The target is the propanediol dehydratase reactivation factor small subunit from Vagococcus.

Target sequence: MVSRPTIYITKMTPSIDIKYLLYGMEEEGIPSEIRGTTQKELIKAAYEQALKSPLAVGIAIDEKQAVLHYKNLPEEEPLFMVENKRETMMTLGKNAARLVKGIPFKLDV

Starting minibinder: DSNAPLTDEELRAVREELGIAELRAYPEFGSLDAAVEAERSTYSPSQLRRILRAFRGRADDPALAPYAQ

This is the structural model for those sequences.
Amino acid sequence: MVSRPTIYITKMTPSIDIKYLLYGMEEEGIPSEIRGTTQKELIKAAYEQALKSPLAVGIAIDEKQAVLHYKNLPEEEPLFMVENKRETMMTLGKNAARLVKGIPFKLDV
Amino acid sequence: DSNAPLTDEELRAVREELGIAELRAYPEFGSLDAAVEAERSTYSPSQLRRILRAFRGRADDPALAPYAQ
């Protein structure tokens, strides 16, 4: 049995609350899972997750920011980098799923 | 990806394909597109080109083909 493909998420500190990120992805219907990292830098951790994810989408989160990355981008140029706040995390989760589905992103403009 | 101002075609693509919700209107023609650039303090033209390229390129990613909508 093959497990379902998921977006990979890594938390730079175990205590980080990612509830709103998960709500955003759940609303858009794309599964995710939390994975560990040995990377110390946020962007590198997100890229590592994108490389490992069967869906090619990785997210890394610390207390201040979150990074959404895609394996076909240059490592140092992530798709999104946002503040770790409730609304921005919800939107980031939606956009991660929307990248997978190929539908328009939600950009706050 | 260049940091030159977005073309009219690129601005339309940013609106339609990347889901930019609302743009501040300006009185004169062409300034709406310049207003879009000015109001997007989060994203430079280079970043928007990269985002647009990634979004369009995912259509050719076989890992994502089953999830296309």
């Amino acid at each position: 049995m093959v497990s379902r493909p998921t977006i990979y998420i890594t938390k730079m500190t175990p205590s980080i609350d990612i509830k709103y990120l998960l709500y955003g992805m759940e609303e858009e219907g794309i599964p995710s899972e939390i994975r560990g990292t040995t990377q110390k830098e946020l962007i590198k951790a997100a890229y590592e997750q994108a490389l490992k994810s069967p869906l090619a989408v990785g997210i890394a989160i610390d207390e201040k920011q979150a990074v959404l990355h895609y394996k076909n981008l240059p490592e140092e140029e992530p798709l999104f980098m946002v503040e770790n706040k409730r609304e921005t995390m919800m939107t980031l989760g939606k956009n991660a799923a929307r990248l997978v589905k190929g539908i328009p992103f939600k950009l706050d403009v | 990806d260049s940091n030159a101002p977005l073309t009219d075609e690129e601005l339309r693509a940013v609106r339609e394909e990347l889901g930019i919700a609302e743009l501040r209107a300006y009185p004169e023609f062409g300034s709406l597109d310049a207003a879009v650039e000015a109001e997007r303090s989060t994203y430079s033209p280079s970043q928007l080109r990269r985002i647009l390229r990634a979004f369009r390129g995912r259509a050719d990613d076989p890992a994502l083909a089953p999830y296309a909508q």

All structures and outcomes here were computed, so each verdict reflects a predicted interface and not a measured affinity.

## Round 1: D61N

D61N made the design more likely to bind, by the model. The starting design had no reliable placement on the target, whereas the mutant settled with N61, in a binder loop, hydrogen bonded to target Y70 and N72. Asparagine keeps aspartate's size but drops the charge and can donate hydrogen bonds, which may have suited these neutral polar partners. The mutant became the incumbent.

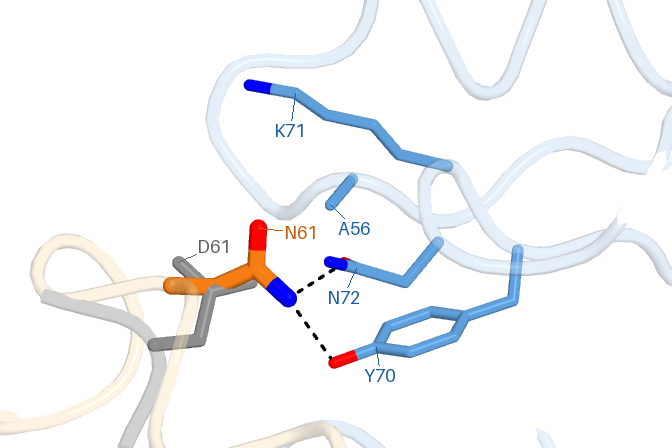
D61N near target A56, Y70, K71 and N72, with the old side chain in gray, the new one in orange and target residues in blue. These views use one predicted model apiece and draw its polar contacts as dashes; the discussion ignores those that don't recur across predictions.

## Round 2: Y67M

With Y67M, predicted binding became far less likely. In the incumbent, Y67 on the binder's fourth helix lay against target I30, L55 and V100, but the model could not place the mutant with confidence. Methionine is also hydrophobic, so this patch may have needed the broad, rigid face of a ring. Y67 stayed.

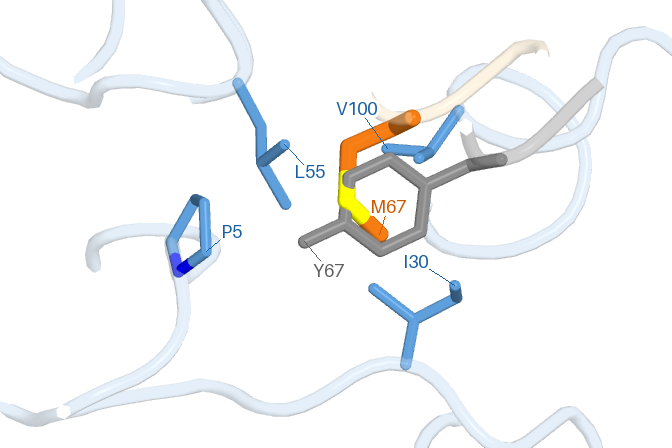
Y67M with target P5, I30, L55 and V100.

## Round 3: R50Y

The model judged R50Y far less likely to bind. R50, on the binder's third helix, had rested against target E77 and hydrogen bonded to the backbone of P78. Tyrosine left no dependable complex, perhaps because a stiff, neutral ring could not match arginine's reach and charge beside an acidic loop. The mutation was discarded.

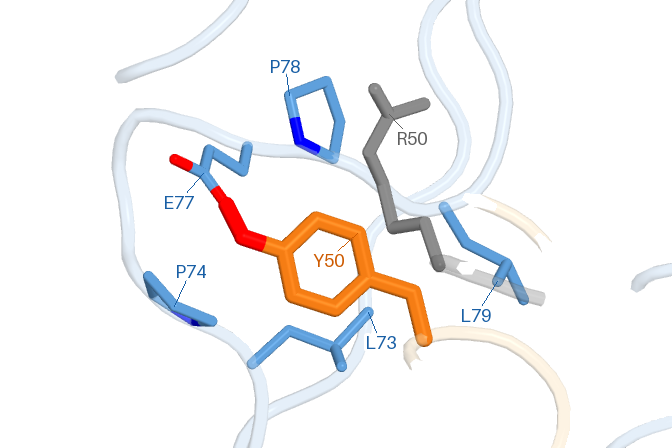
R50Y beside target L73, P74, E77, P78 and L79.

## Round 4: R58K

R58K lowered the modelled likelihood of binding. From the third helix, binder R58 had hydrogen bonded to the backbone of target L99 and V100, at the end of a helix, while leaning on L99 and G102. Lysine preserved the charge, yet its placement was uncertain. Charge alone was apparently insufficient without arginine's flat, branched tip, and R58 was kept.

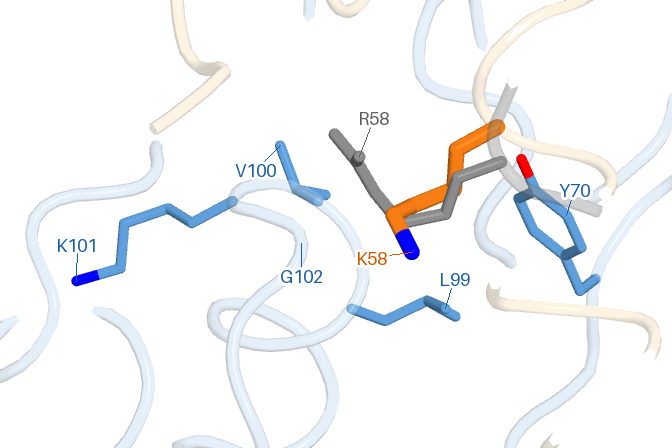
R58K with target Y70 and L99 through G102.

## Round 5: N61A

N61A left the design much less likely to bind, by the model. Alanine could not supply the side-chain hydrogen bonds that binder N61 made to target Y70 and N72, and no convincing pose emerged. Since both aspartate and alanine fared worse, the benefit probably came from the amide itself and not merely from removing a charge. N61 remained.

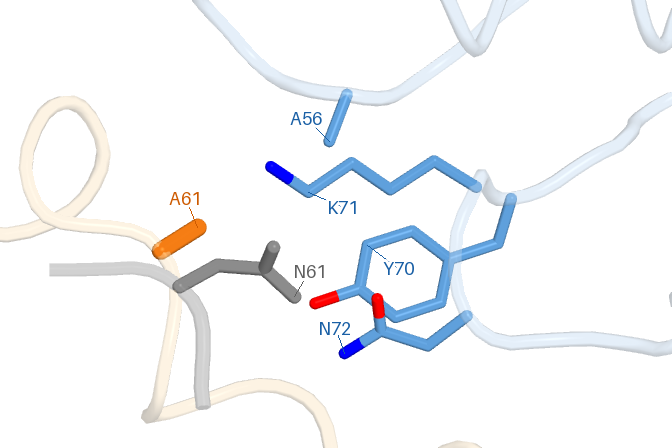
N61A near target A56, Y70, K71 and N72.

## Round 6: D60S

Binding was predicted to be less likely after D60S. D60, at the end of the binder's third helix, had only grazed target N72, yet the serine mutant could not be docked reliably. So faint a contact did not explain the loss. The incumbent stood.

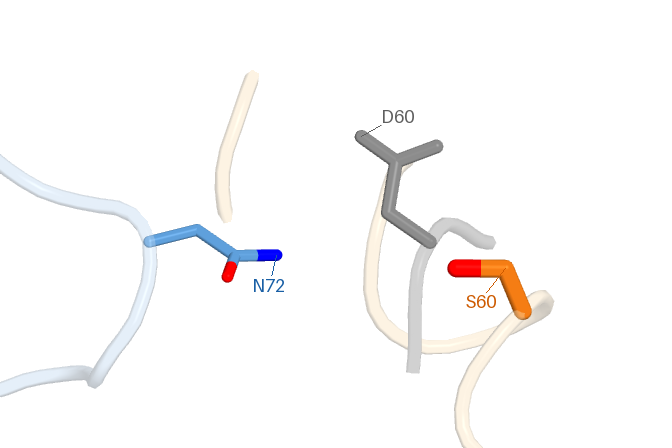
D60S beside target N72.

## Round 7: F55T

F55T was less likely to bind in the model's estimate. Binder F55, on the third helix, had nestled against target G102, I103 and F105, and with threonine the pose became uncertain. Threonine is smaller, partly polar and less favorable in a helix, any of which could have mattered beside this nonpolar loop. It was not adopted.

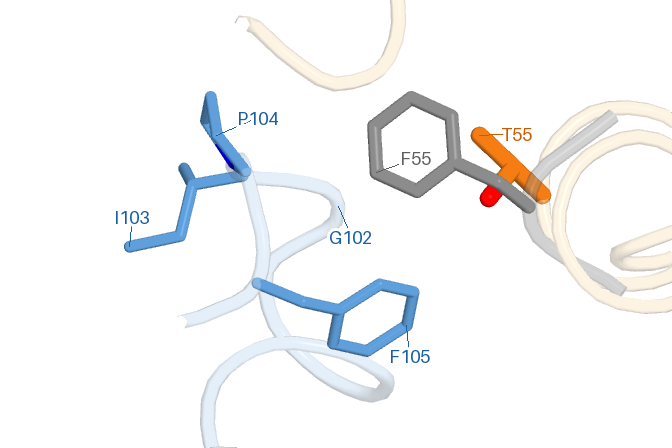
F55T with target G102, I103, P104 and F105.

## Round 8: R53Y

The predicted chance of binding fell with R53Y. On the third helix, binder R53 had lain along target L73 and formed a salt bridge with E77. The mutant had no trustworthy placement, plausibly because tyrosine offered nonpolar surface but no partner for the glutamate's charge. R53 was retained.

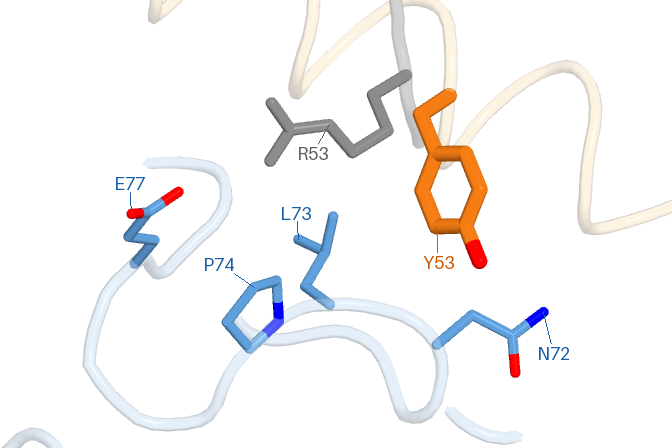
R53Y near target N72, L73, P74 and E77.

## Round 9: L64F

L64F came out less likely to bind, by the model. L64, on the binder's fourth helix, had fitted against target L55 and V100, while the phenylalanine version found no settled position. Both side chains are hydrophobic, which suggested that the ring was too large or the wrong shape. Leucine stayed.

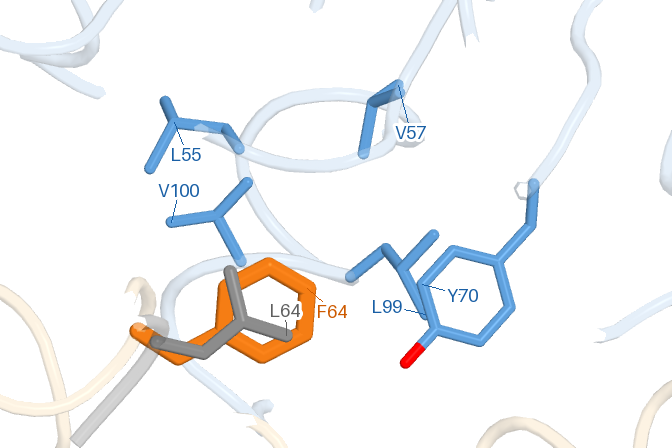
L64F among target L55, V57, Y70, L99 and V100.

## Round 10: Y67D

The model rated Y67D less likely to bind. A short, charged side chain replaced the binder ring covering target I30, L55 and V100, and confidence in the pose was lost. With methionine also having fallen short, an aromatic residue seemed preferable, though the contacts did not show why aspartate cost less than methionine. The incumbent was unchanged.

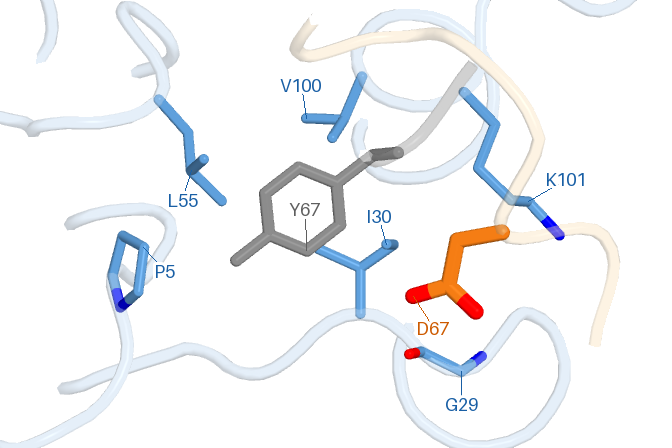
Y67D, with the variant laid onto the earlier design's pose, near target I30, L55, V100 and K101.

## Round 11: R58M

R58M left the predicted likelihood of binding about the same. Binder M58 gave up arginine's backbone hydrogen bonds and instead sat against target Y70, L99 and V100. Elsewhere, binder R50 met target L73 and binder P66 met target P5, while binder L64 lost target L55 and binder Q69 lost its backbone hydrogen bond to target K101.

Nonpolar packing apparently could stand in for arginine's hydrogen bonds, whereas lysine may have provided neither well. The incumbent kept R58.

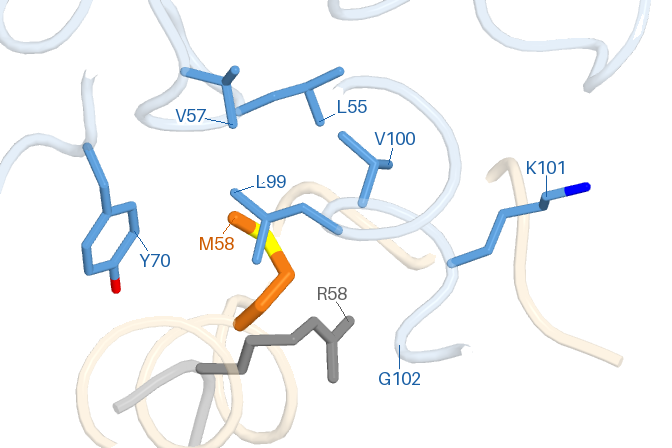
R58M with target L55, Y70, L99, V100 and G102.

## Round 12: E22Y

E22Y made binding far more likely, by the model. E22, on the binder's first helix, had made no consistent contact with the target. Y22 lay against target P104, F105 and L107 and hydrogen bonded to the backbone of F105. Binder R53 also picked up hydrogen bonds with target N72.

Tyrosine probably suited this loop because its ring could cover nonpolar side chains while its hydroxyl reached exposed backbone. This design took over as the incumbent.

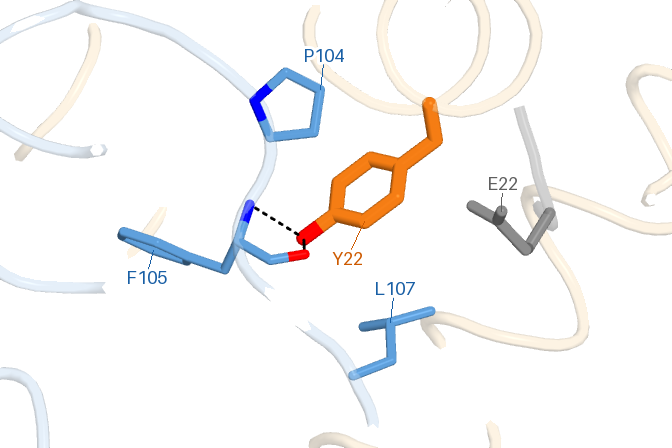
E22Y, with the old binder laid onto the new pose, beside target P104, F105 and L107.

## Round 13: T42Q

T42Q was about as likely to bind as the incumbent, according to the model. On the binder's second helix, Q42 preserved threonine's contact with target L107, reached D108 and hydrogen bonded to its backbone. Binder Y43 also gained a hydrogen bond to the backbone of target K106. These additions near the target's chain end may have been too exposed to count for much, and T42 was kept.

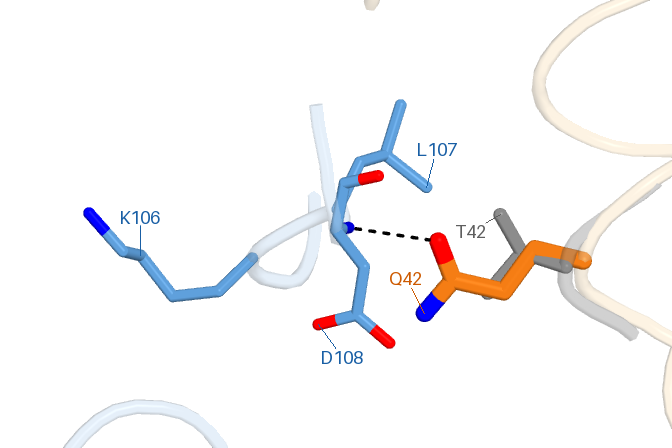
T42Q near target K106, L107 and D108.

## Round 14: A38Q

The modelled prospect of binding hardly moved with A38Q. Alanine and glutamine alike only brushed target L107 from the binder's second helix, although binder Y22 lost its packing against target F105 in the mutant. Position 38 seemed too peripheral for a longer side chain to help. The mutation was not carried forward.

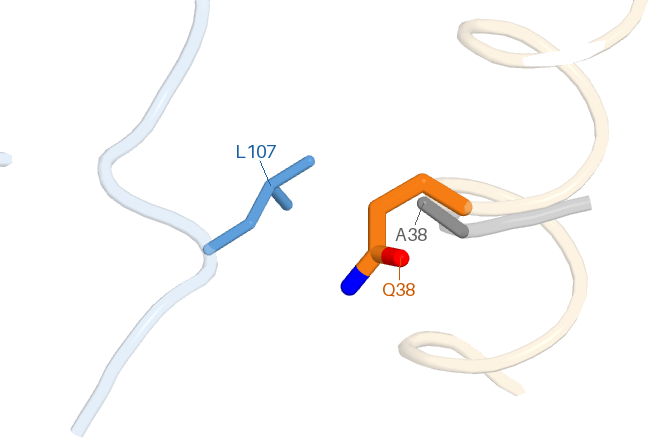
A38Q beside target L107.

## Round 15: F55L

F55L proved neither more nor less likely to bind, by the model. In the incumbent, binder F55 contacted target L99, G102, I103 and F105, but leucine merely skimmed L99. The ring's contacts therefore looked dispensable. Taken with the threonine result, this suggested that the position needed a sizeable hydrophobic residue comfortable in a helix, perhaps to support the binder's own fold. F55 remained.

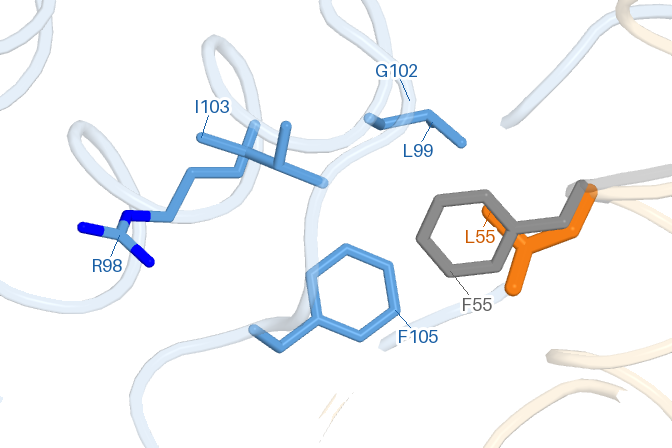
F55L with target R98, L99, G102, I103 and F105.

## Round 16: R58E

With R58E, the design was predicted to be far less likely to bind. Binder E58 abandoned arginine's contacts with target L99, V100 and G102, forming a salt bridge with target K71 and a backbone hydrogen bond to Y70. Binder Y26 gained a hydrogen bond to the backbone of target F105, and binder A63 met target P5 and P54. Meanwhile, binder R53 lost target P74 and a hydrogen bond to N72, and binder F55 lost target G102.

The new contacts did not compensate. A carboxylate is a poor match for the carbonyls exposed at a helix end, and it probably could not pack there as methionine had. R58 stayed.

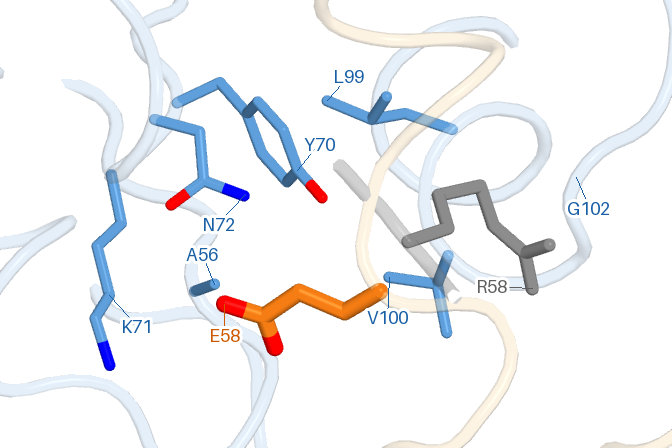
R58E with target Y70, K71, L99, V100 and G102.

## Round 17: G57A

G57A left the design far more likely to bind, in the model's view. G57, on the binder's third helix, had been only loosely near target Y70 and N72, whereas alanine's methyl group rested on Y70. Binder R53 regained its salt bridge with target E77, binder A54 met target L73, and binder Y43 hydrogen bonded to the backbone of target K106. Binder I51 lost target L79, and R53 gave up its hydrogen bonds with target N72.

Alanine may have both filled a small gap and steadied the helix, and the mutation was kept.

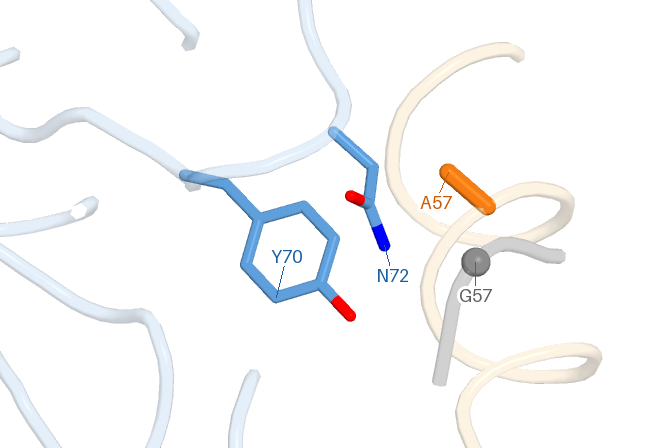
G57A beside target Y70 and N72.

## What the predictions favor

The best design combined D61N, E22Y and G57A. It had a confidently predicted interface and was far more likely to bind than the start, by the model.

Final minibinder: DSNAPLTDEELRAVREELGIAYLRAYPEFGSLDAAVEAERSTYSPSQLRRILRAFRARADNPALAPYAQ

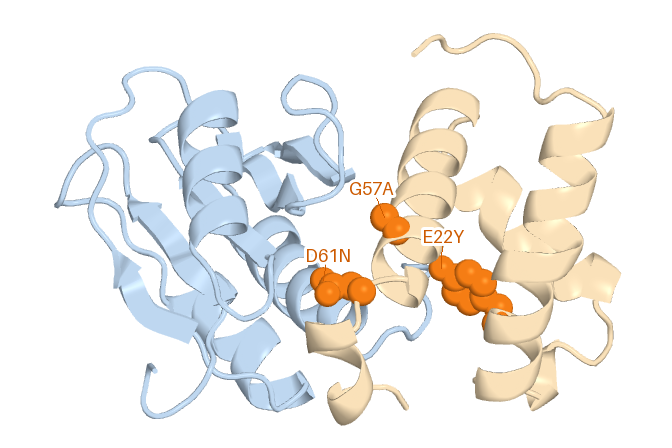
The whole final complex, with the target in pale blue, the binder in pale orange and the side chains that differ from the start as orange spheres.

The predictions favored covering the target's nonpolar patches with well-fitted side chains. Target P104, F105 and L107 suited a tyrosine at binder position 22, with binder F29, Y43 and I51 packing nearby, though those were never varied. Target L55 and V100 suited leucine at binder position 64 and tyrosine at 67. Target Y70 was best served by alanine at binder position 57 and a hydrogen-bonding asparagine at 61.

The model also preferred arginines at binder positions 50 and 53, beside target E77. Binder position 58 accepted arginine or methionine against target L99 and V100, and position 55 accepted phenylalanine or leucine. Glutamine at binder position 38 or 42 brought no predicted gain.

On these predictions, the binder changes to avoid were tyrosine at 50 or 53, threonine at 55, lysine or glutamate at 58, serine at 60, aspartate or alanine at 61, phenylalanine at 64, and methionine or aspartate at 67.